Client: The target is the TipAS antibiotic-recognition domain-containing protein from Bacillus.

Target sequence: MSKQELAAFSKAMHATFRKLAELRHGSPESAEAQAVIKEWYDLLNRIGTYSLEAFKGLGQLYVDDERFTKTIDAYGEGLAVFMRDAMAAYAENHAK

Starting minibinder: MSKKEKRKKKLEKELEFLEELLEEFKEEMEGFDKSNESREELLGFAGVLMFFFQQALEVFKGEPEFREKLKKIMDEFFELADKLLEQ

Predicted starting complex, target first:
Amino acid sequence: MSKQELAAFSKAMHATFRKLAELRHGSPESAEAQAVIKEWYDLLNRIGTYSLEAFKGLGQLYVDDERFTKTIDAYGEGLAVFMRDAMAAYAENHAK
Amino acid sequence: MSKKEKRKKKLEKELEFLEELLEEFKEEMEGFDKSNESREELLGFAGVLMFFFQQALEVFKGEPEFREKLKKIMDEFFELADKLLEQ
Repeated sequence: MSKQELAAFSKAMHATFRKLAELRHGSPESAEAQAVIKEWYDLLNRIGTYSLEAFKGLGQLYVDDERFTKTIDAYGEGLAVFMRDAMAAYAENHAK
Repeated sequence: MSKKEKRKKKLEKELEFLEELLEEFKEEMEGFDKSNESREELLGFAGVLMFFFQQALEVFKGEPEFREKLKKIMDEFFELADKLLEQ
């Protein structure tokens, strides 16, 4: 991955996480939250390959490893838990 | 080259990539001036590293030698990230 691609991913990830932080006090299953989670899912799949099952597992990692939690919660306390719940809901709603 | 050797070489390249990313992150941390813009740029970089750590944890499943090396890289990264977050 080029330095330009890393910078673009970083900027997009920041914007997505800031949006999710603004929504974190509401329902993770709301249409607004799910639309932003779709942005996150699409962003990850631009530079990797994530099945819906893998995406759900990634969300669980955010809360199972306190070091990931701490870094994510820098955007807003409770964001990691909110994202875990929203990512799980996204994966379940789109599973076949 | 055997199937085992090809797989091991691929895992070594993945580990080398993560080490290179960590070194770049350390260089950015040395230039950190505590401005909100500099902090946000480093948090973005940290997110990229966490993404690749998550992938590596799955790829190295069942590979204790590589998981040990990954653990050392992750430990060093999170020590640096703690300094960033304490600011």

Consultant: All structures and outcomes here are computed predictions, with no experimental check.

Client: What does the first trial, binder Phe53 to Leu, do?

Consultant: Predicted affinity is about unchanged. The starting binder has no reliable placement on the target, and the smaller leucine, in helix 2, finds no consistent partner. Phe53 stays.

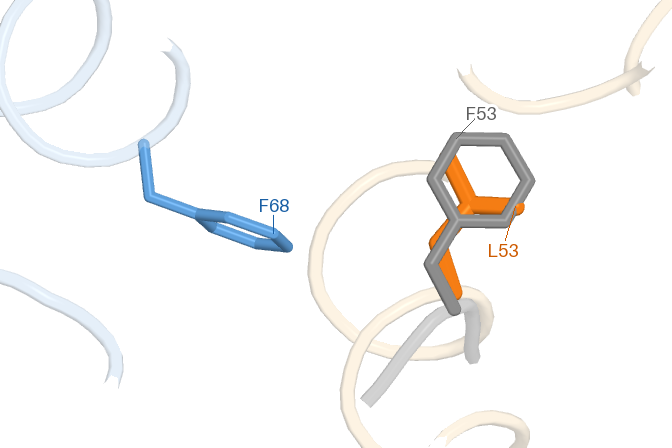
Phe53 to Leu near target Phe68, with the old side chain gray, the new one orange and target residues blue. In every panel, a dashed line is a polar contact in that particular model; the text follows the consensus of the predictions, so the two can differ.

Client: What about Gln54 to Ala, next door?

Consultant: It is predicted to be harmless, but no help. Alanine rests against target Leu61, where the glutamine had no dependable position, yet that contact brings no advantage. Gln54 stays.

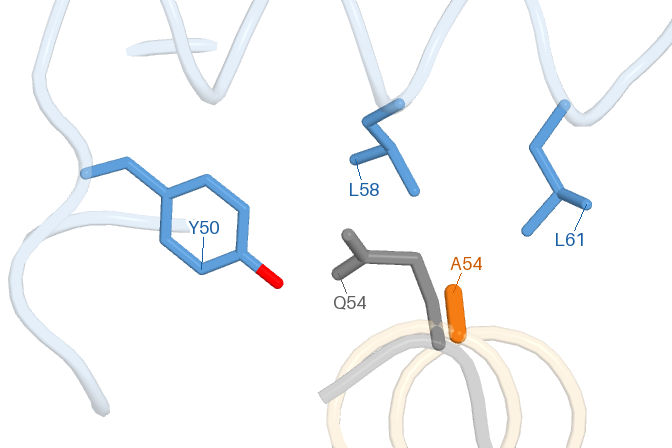
Gln54 to Ala, with target Tyr50, Leu58 and Leu61.

Client: And Glu40 to Asp, also in helix 2?

Consultant: There is no predicted gain or loss. The shorter acid meets target His14, but the uncertain starting placement leaves no old contacts to compare. Glu40 stays.

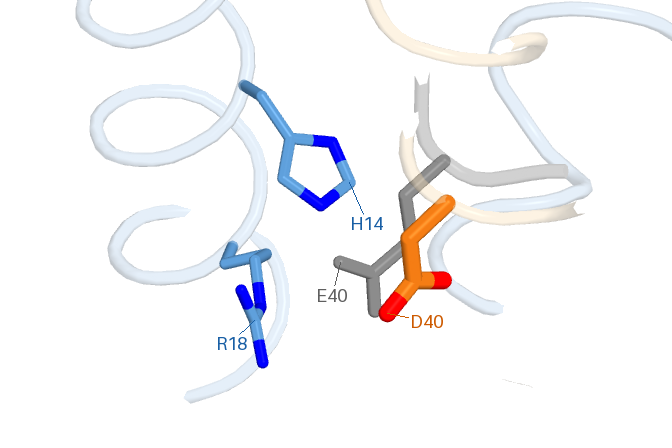
Glu40 to Asp, with target His14 and Arg18.

Client: How does Phe53 to Tyr fare?

Consultant: Predicted affinity holds level. Adding a hydroxyl to the ring leaves the binder's placement unresolved, and the mutation is dropped.

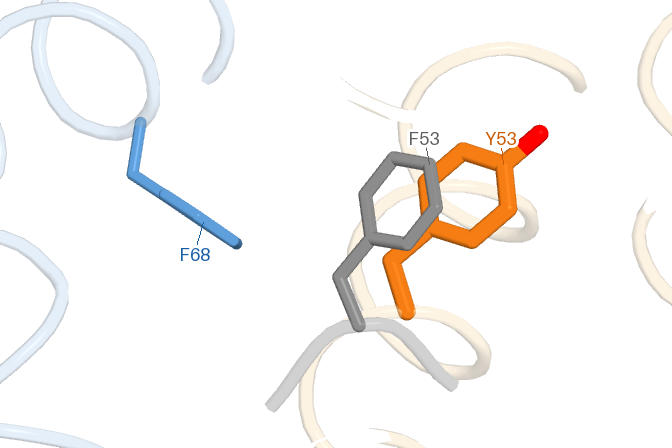
Phe53 to Tyr, with target Phe68.

Client: What about Ala46 to Ser?

Consultant: The binder is expected to be about as strong as before. Its placement is uncertain with either small side chain at this helix 2 position, so the starting sequence remains the working design.

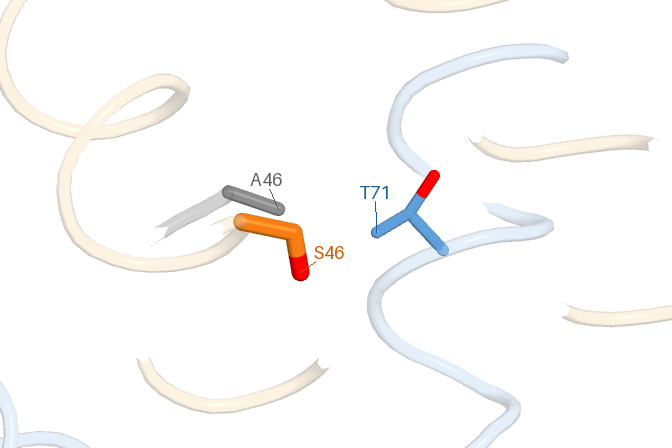
Ala46 to Ser, with target Thr71.

Client: And Gly47 to Ala?

Consultant: Predicted affinity rises. The binder now takes up a defined position, with the new methyl group grazing target Met13, Phe17 and Tyr75. Such light contacts may not be the whole reason: alanine also favors a helix more than glycine does, and could steady helix 2. Ala47 enters the working design.

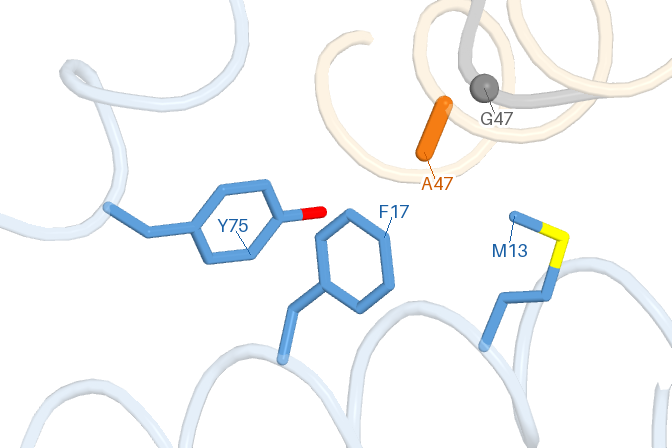
Gly47 to Ala, with target Met13, Phe17 and Tyr75.

Client: What happens with Phe51 to Glu, one turn along?

Consultant: That is a predicted gain. Phenylalanine lay against target Phe9, Met13, Leu44, Ile47 and Tyr50. Glutamate keeps Met13, reaches Trp40 and Tyr62, and hydrogen-bonds to Tyr62. Burying an acid is usually costly, but the tyrosine hydroxyl may compensate by giving it a partner.

Elsewhere, binder Leu43, Phe53 and Gln54 pick up target Ala74, Phe68 and Tyr62 respectively, while Leu43 loses a backbone hydrogen bond to target Tyr75. Glu51 is carried forward.

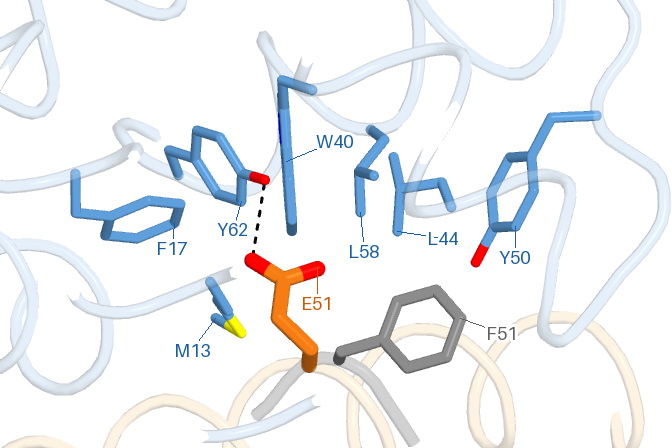
Phe51 to Glu, with target residues including Met13, Trp40, Leu44 and Tyr62.

Client: How about Val48 to Phe?

Consultant: Predicted affinity falls. Valine sits against target Phe9 and Ser10, and the ring keeps both while adding Leu6. Binder Phe17 also reaches that leucine, but binder Phe53 loses target Phe68. The extra bulk may nudge helix 2 out of position, so Val48 stays.

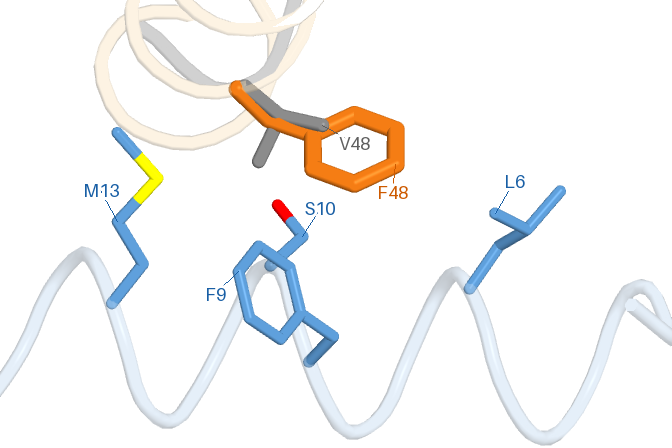
Val48 to Phe, with target Leu6, Phe9, Ser10 and Met13.

Client: What does Phe78 to Met do, in helix 3?

Consultant: The result is expected to be a much weaker binder. The ring lay against target Arg67 and Phe68, and with methionine the binder no longer docks reliably. A flexible chain probably cannot replace that broad, flat surface. Phe78 stays.

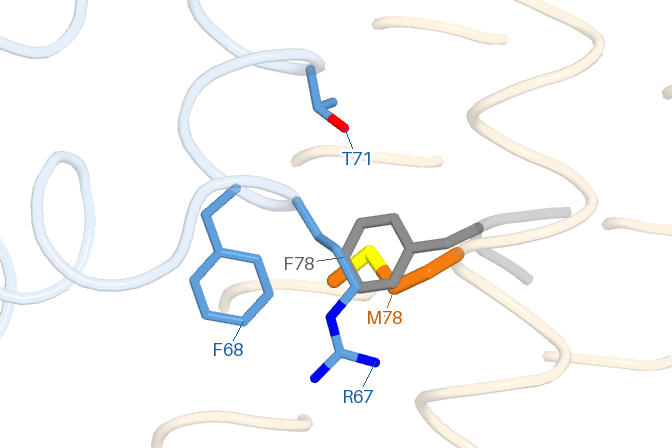
Phe78 to Met, with target Arg67, Phe68 and Thr71.

Client: And Glu40 to Lys?

Consultant: Predicted affinity decreases sharply. Glutamate hydrogen-bonds to target His14 and forms a salt bridge with Arg18. Lysine still touches His14 but brings a positive charge close to the arginine, and binder Phe53 and Gln54 both lose target Phe68. Repulsion is the likely cause, consistent with the neutral result for aspartate, though that came in a poorly placed binder. Glu40 stays.

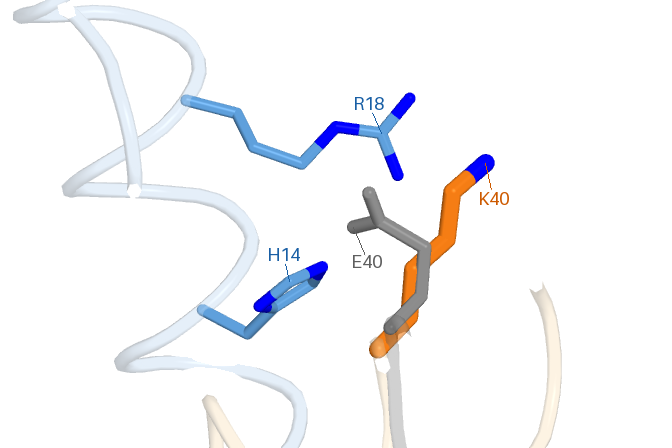
Glu40 to Lys, with target His14 and Arg18.

Client: What about Met74 to Phe, in helix 3?

Consultant: It brings a large predicted loss. Methionine nestles against target Phe68, whereas phenylalanine leaves the whole binder without a trustworthy placement. The rigid ring may not fit a space that a flexible chain can follow. Met74 stays.

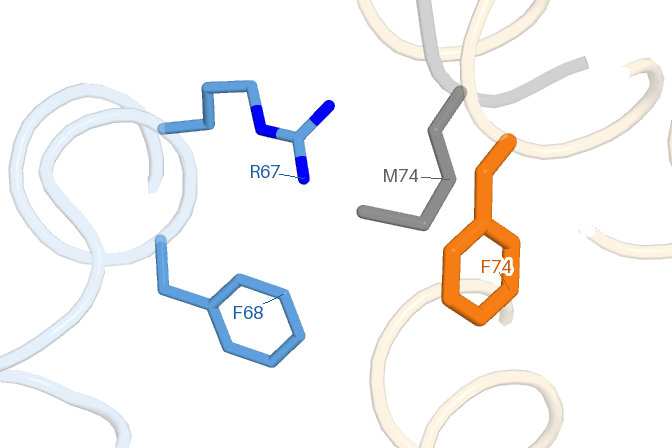
Met74 to Phe, with target Arg67 and Phe68.

Client: How does Phe52 to Leu go, in helix 2?

Consultant: It is predicted to be very harmful. The ring spans target Leu6 and Ile47, while leucine only brushes Ile47. Binder Ala47 and Val48 settle against target Met13, but binder Phe53 and Leu57 lose target Phe68. Leucine seems too small to cover this nonpolar patch, and Phe52 stays.

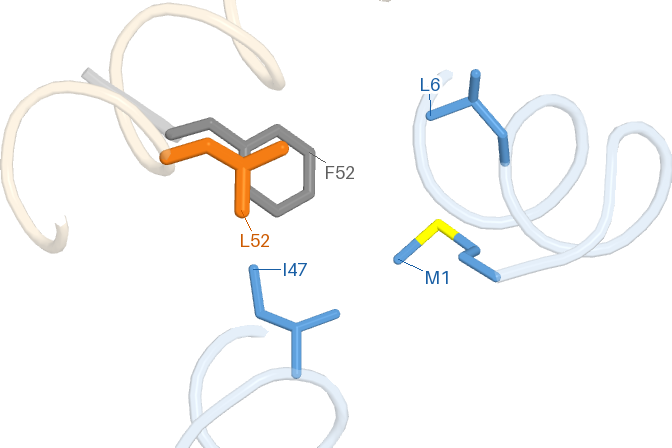
Phe52 to Leu, with target Met1, Leu6 and Ile47.

Client: And Leu43 to Met?

Consultant: Predicted affinity increases. Both side chains contact target Ala74 and Tyr75, so the local contacts don't explain it. The unbranched methionine may let helix 2 reseat: binder Phe45 gains target Leu6, and binder Val48 gains Leu6 and Met13, although some contacts with target Phe68 and Lys70 go. Met43 joins the working design.

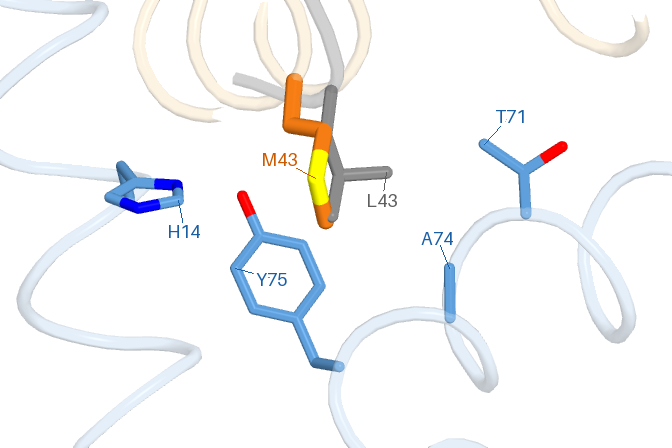
Leu43 to Met, with target His14, Thr71, Ala74 and Tyr75.

Client: What does Phe45 to Ser do?

Consultant: That is expected to be a weaker binder. Phenylalanine covers target Leu6, while serine just skims Ser10. Binder Phe52 picks up Leu6, but binder Val48 loses it, and the salt bridge from binder Glu24 to target Lys3 disappears. A small polar group probably gives this nonpolar edge too little support. Phe45 stays.

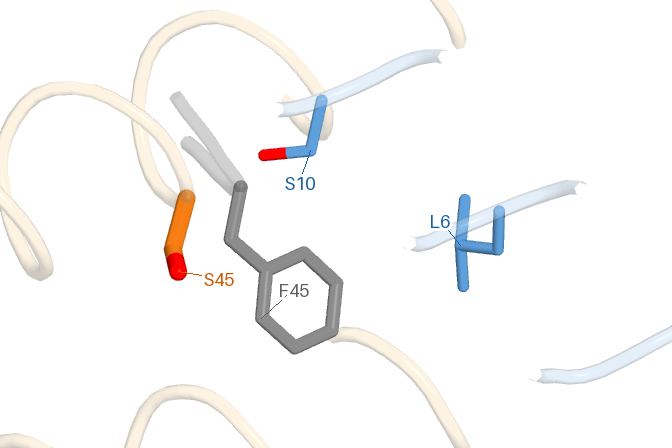
Phe45 to Ser, with target Leu6 and Ser10.

Client: What about Gln54 to Gly?

Consultant: Predicted affinity rises substantially. Glutamine pressed against target Leu58, Leu61, Tyr62 and Phe68, whereas glycine makes only faint contact with the two leucines and Phe68. Binder Ala47 and Met50 now meet target Phe17, and binder Leu57 meets target Leu61, though binder Gln55 loses its hydrogen bond to target Tyr50.

Removing the side chain plausibly lets the helix sit closer, outweighing glycine's cost to helix stability. Alanine gave no predicted gain here, but it came before the binder had a settled position, so the two are hard to compare. Gly54 is carried forward.

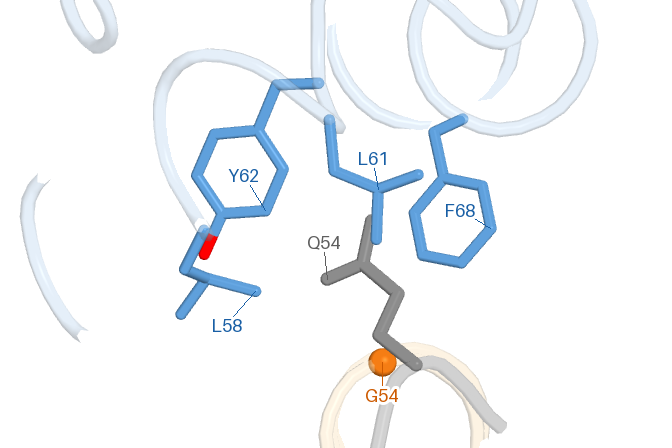
Gln54 to Gly, with target Leu58, Leu61, Tyr62 and Phe68.

Client: And Met50 to Ser?

Consultant: Predicted affinity falls steeply. Methionine reaches from helix 2 to target Phe17, Phe68, Thr71 and Ile72, and serine keeps only Phe68. A few contacts form elsewhere, but binder Glu24 again loses its salt bridge to target Lys3. Serine probably leaves a largely hydrophobic pocket unfilled, so Met50 stays.

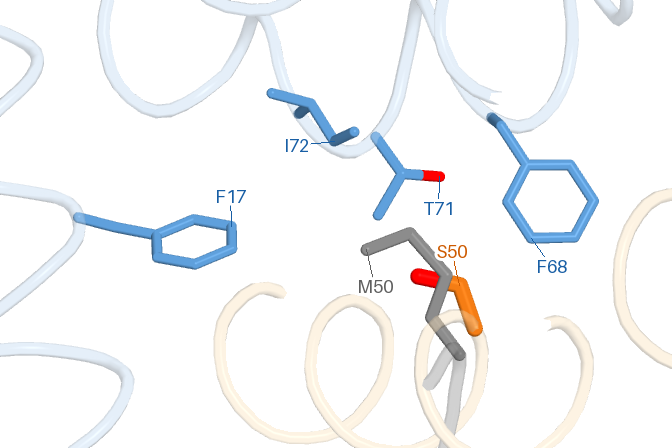
Met50 to Ser, with target Phe17, Phe68, Thr71 and Ile72.

Client: Which design comes out best overall?

Consultant: The one combining Gly47 to Ala, Phe51 to Glu, Leu43 to Met and Gln54 to Gly. It has a confidently modelled interface and is expected to be a much stronger binder than the starting design.

Final sequence: MSKKEKRKKKLEKELEFLEELLEEFKEEMEGFDKSNESREELMGFAAVLMEFFGQALEVFKGEPEFREKLKKIMDEFFELADKLLEQ

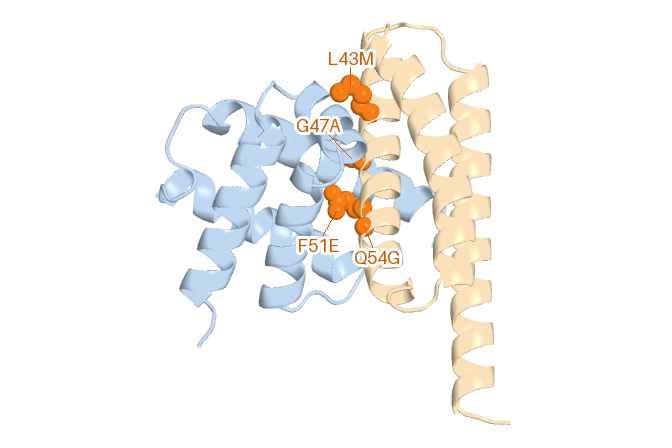
The whole final complex, with the target pale blue, the binder pale orange and side chains that differ from the start as orange spheres.

Client: What does this target want from a binder?

Consultant: The predictions favor a helix presenting nonpolar side chains of well-matched size. On the binder, that means Met50 in the pocket by target Phe17 and Ile72, Met43 against target Tyr75, and aromatic Phe45 and Phe52 near target Leu6 and Ile47. Binder Ala47, Val48 and Gly54 suit the places where room seems limited. From helix 3, flexible Met74 and aromatic Phe78 cover target Phe68.

They also favor acids with specific partners: binder Glu51 at target Tyr62, and binder Glu40 at target Arg18. Binder Glu24, Asp75 and Asp82 pair with target Lys3, Arg67 and Lys70, though none was varied.

The predictions argue against a positive charge at binder position 40, phenylalanine at 48 or 74, glutamine's bulk at 54, and trading the side chains at 45, 50, 52 or 78 for ones that cover less of the target's nonpolar surface.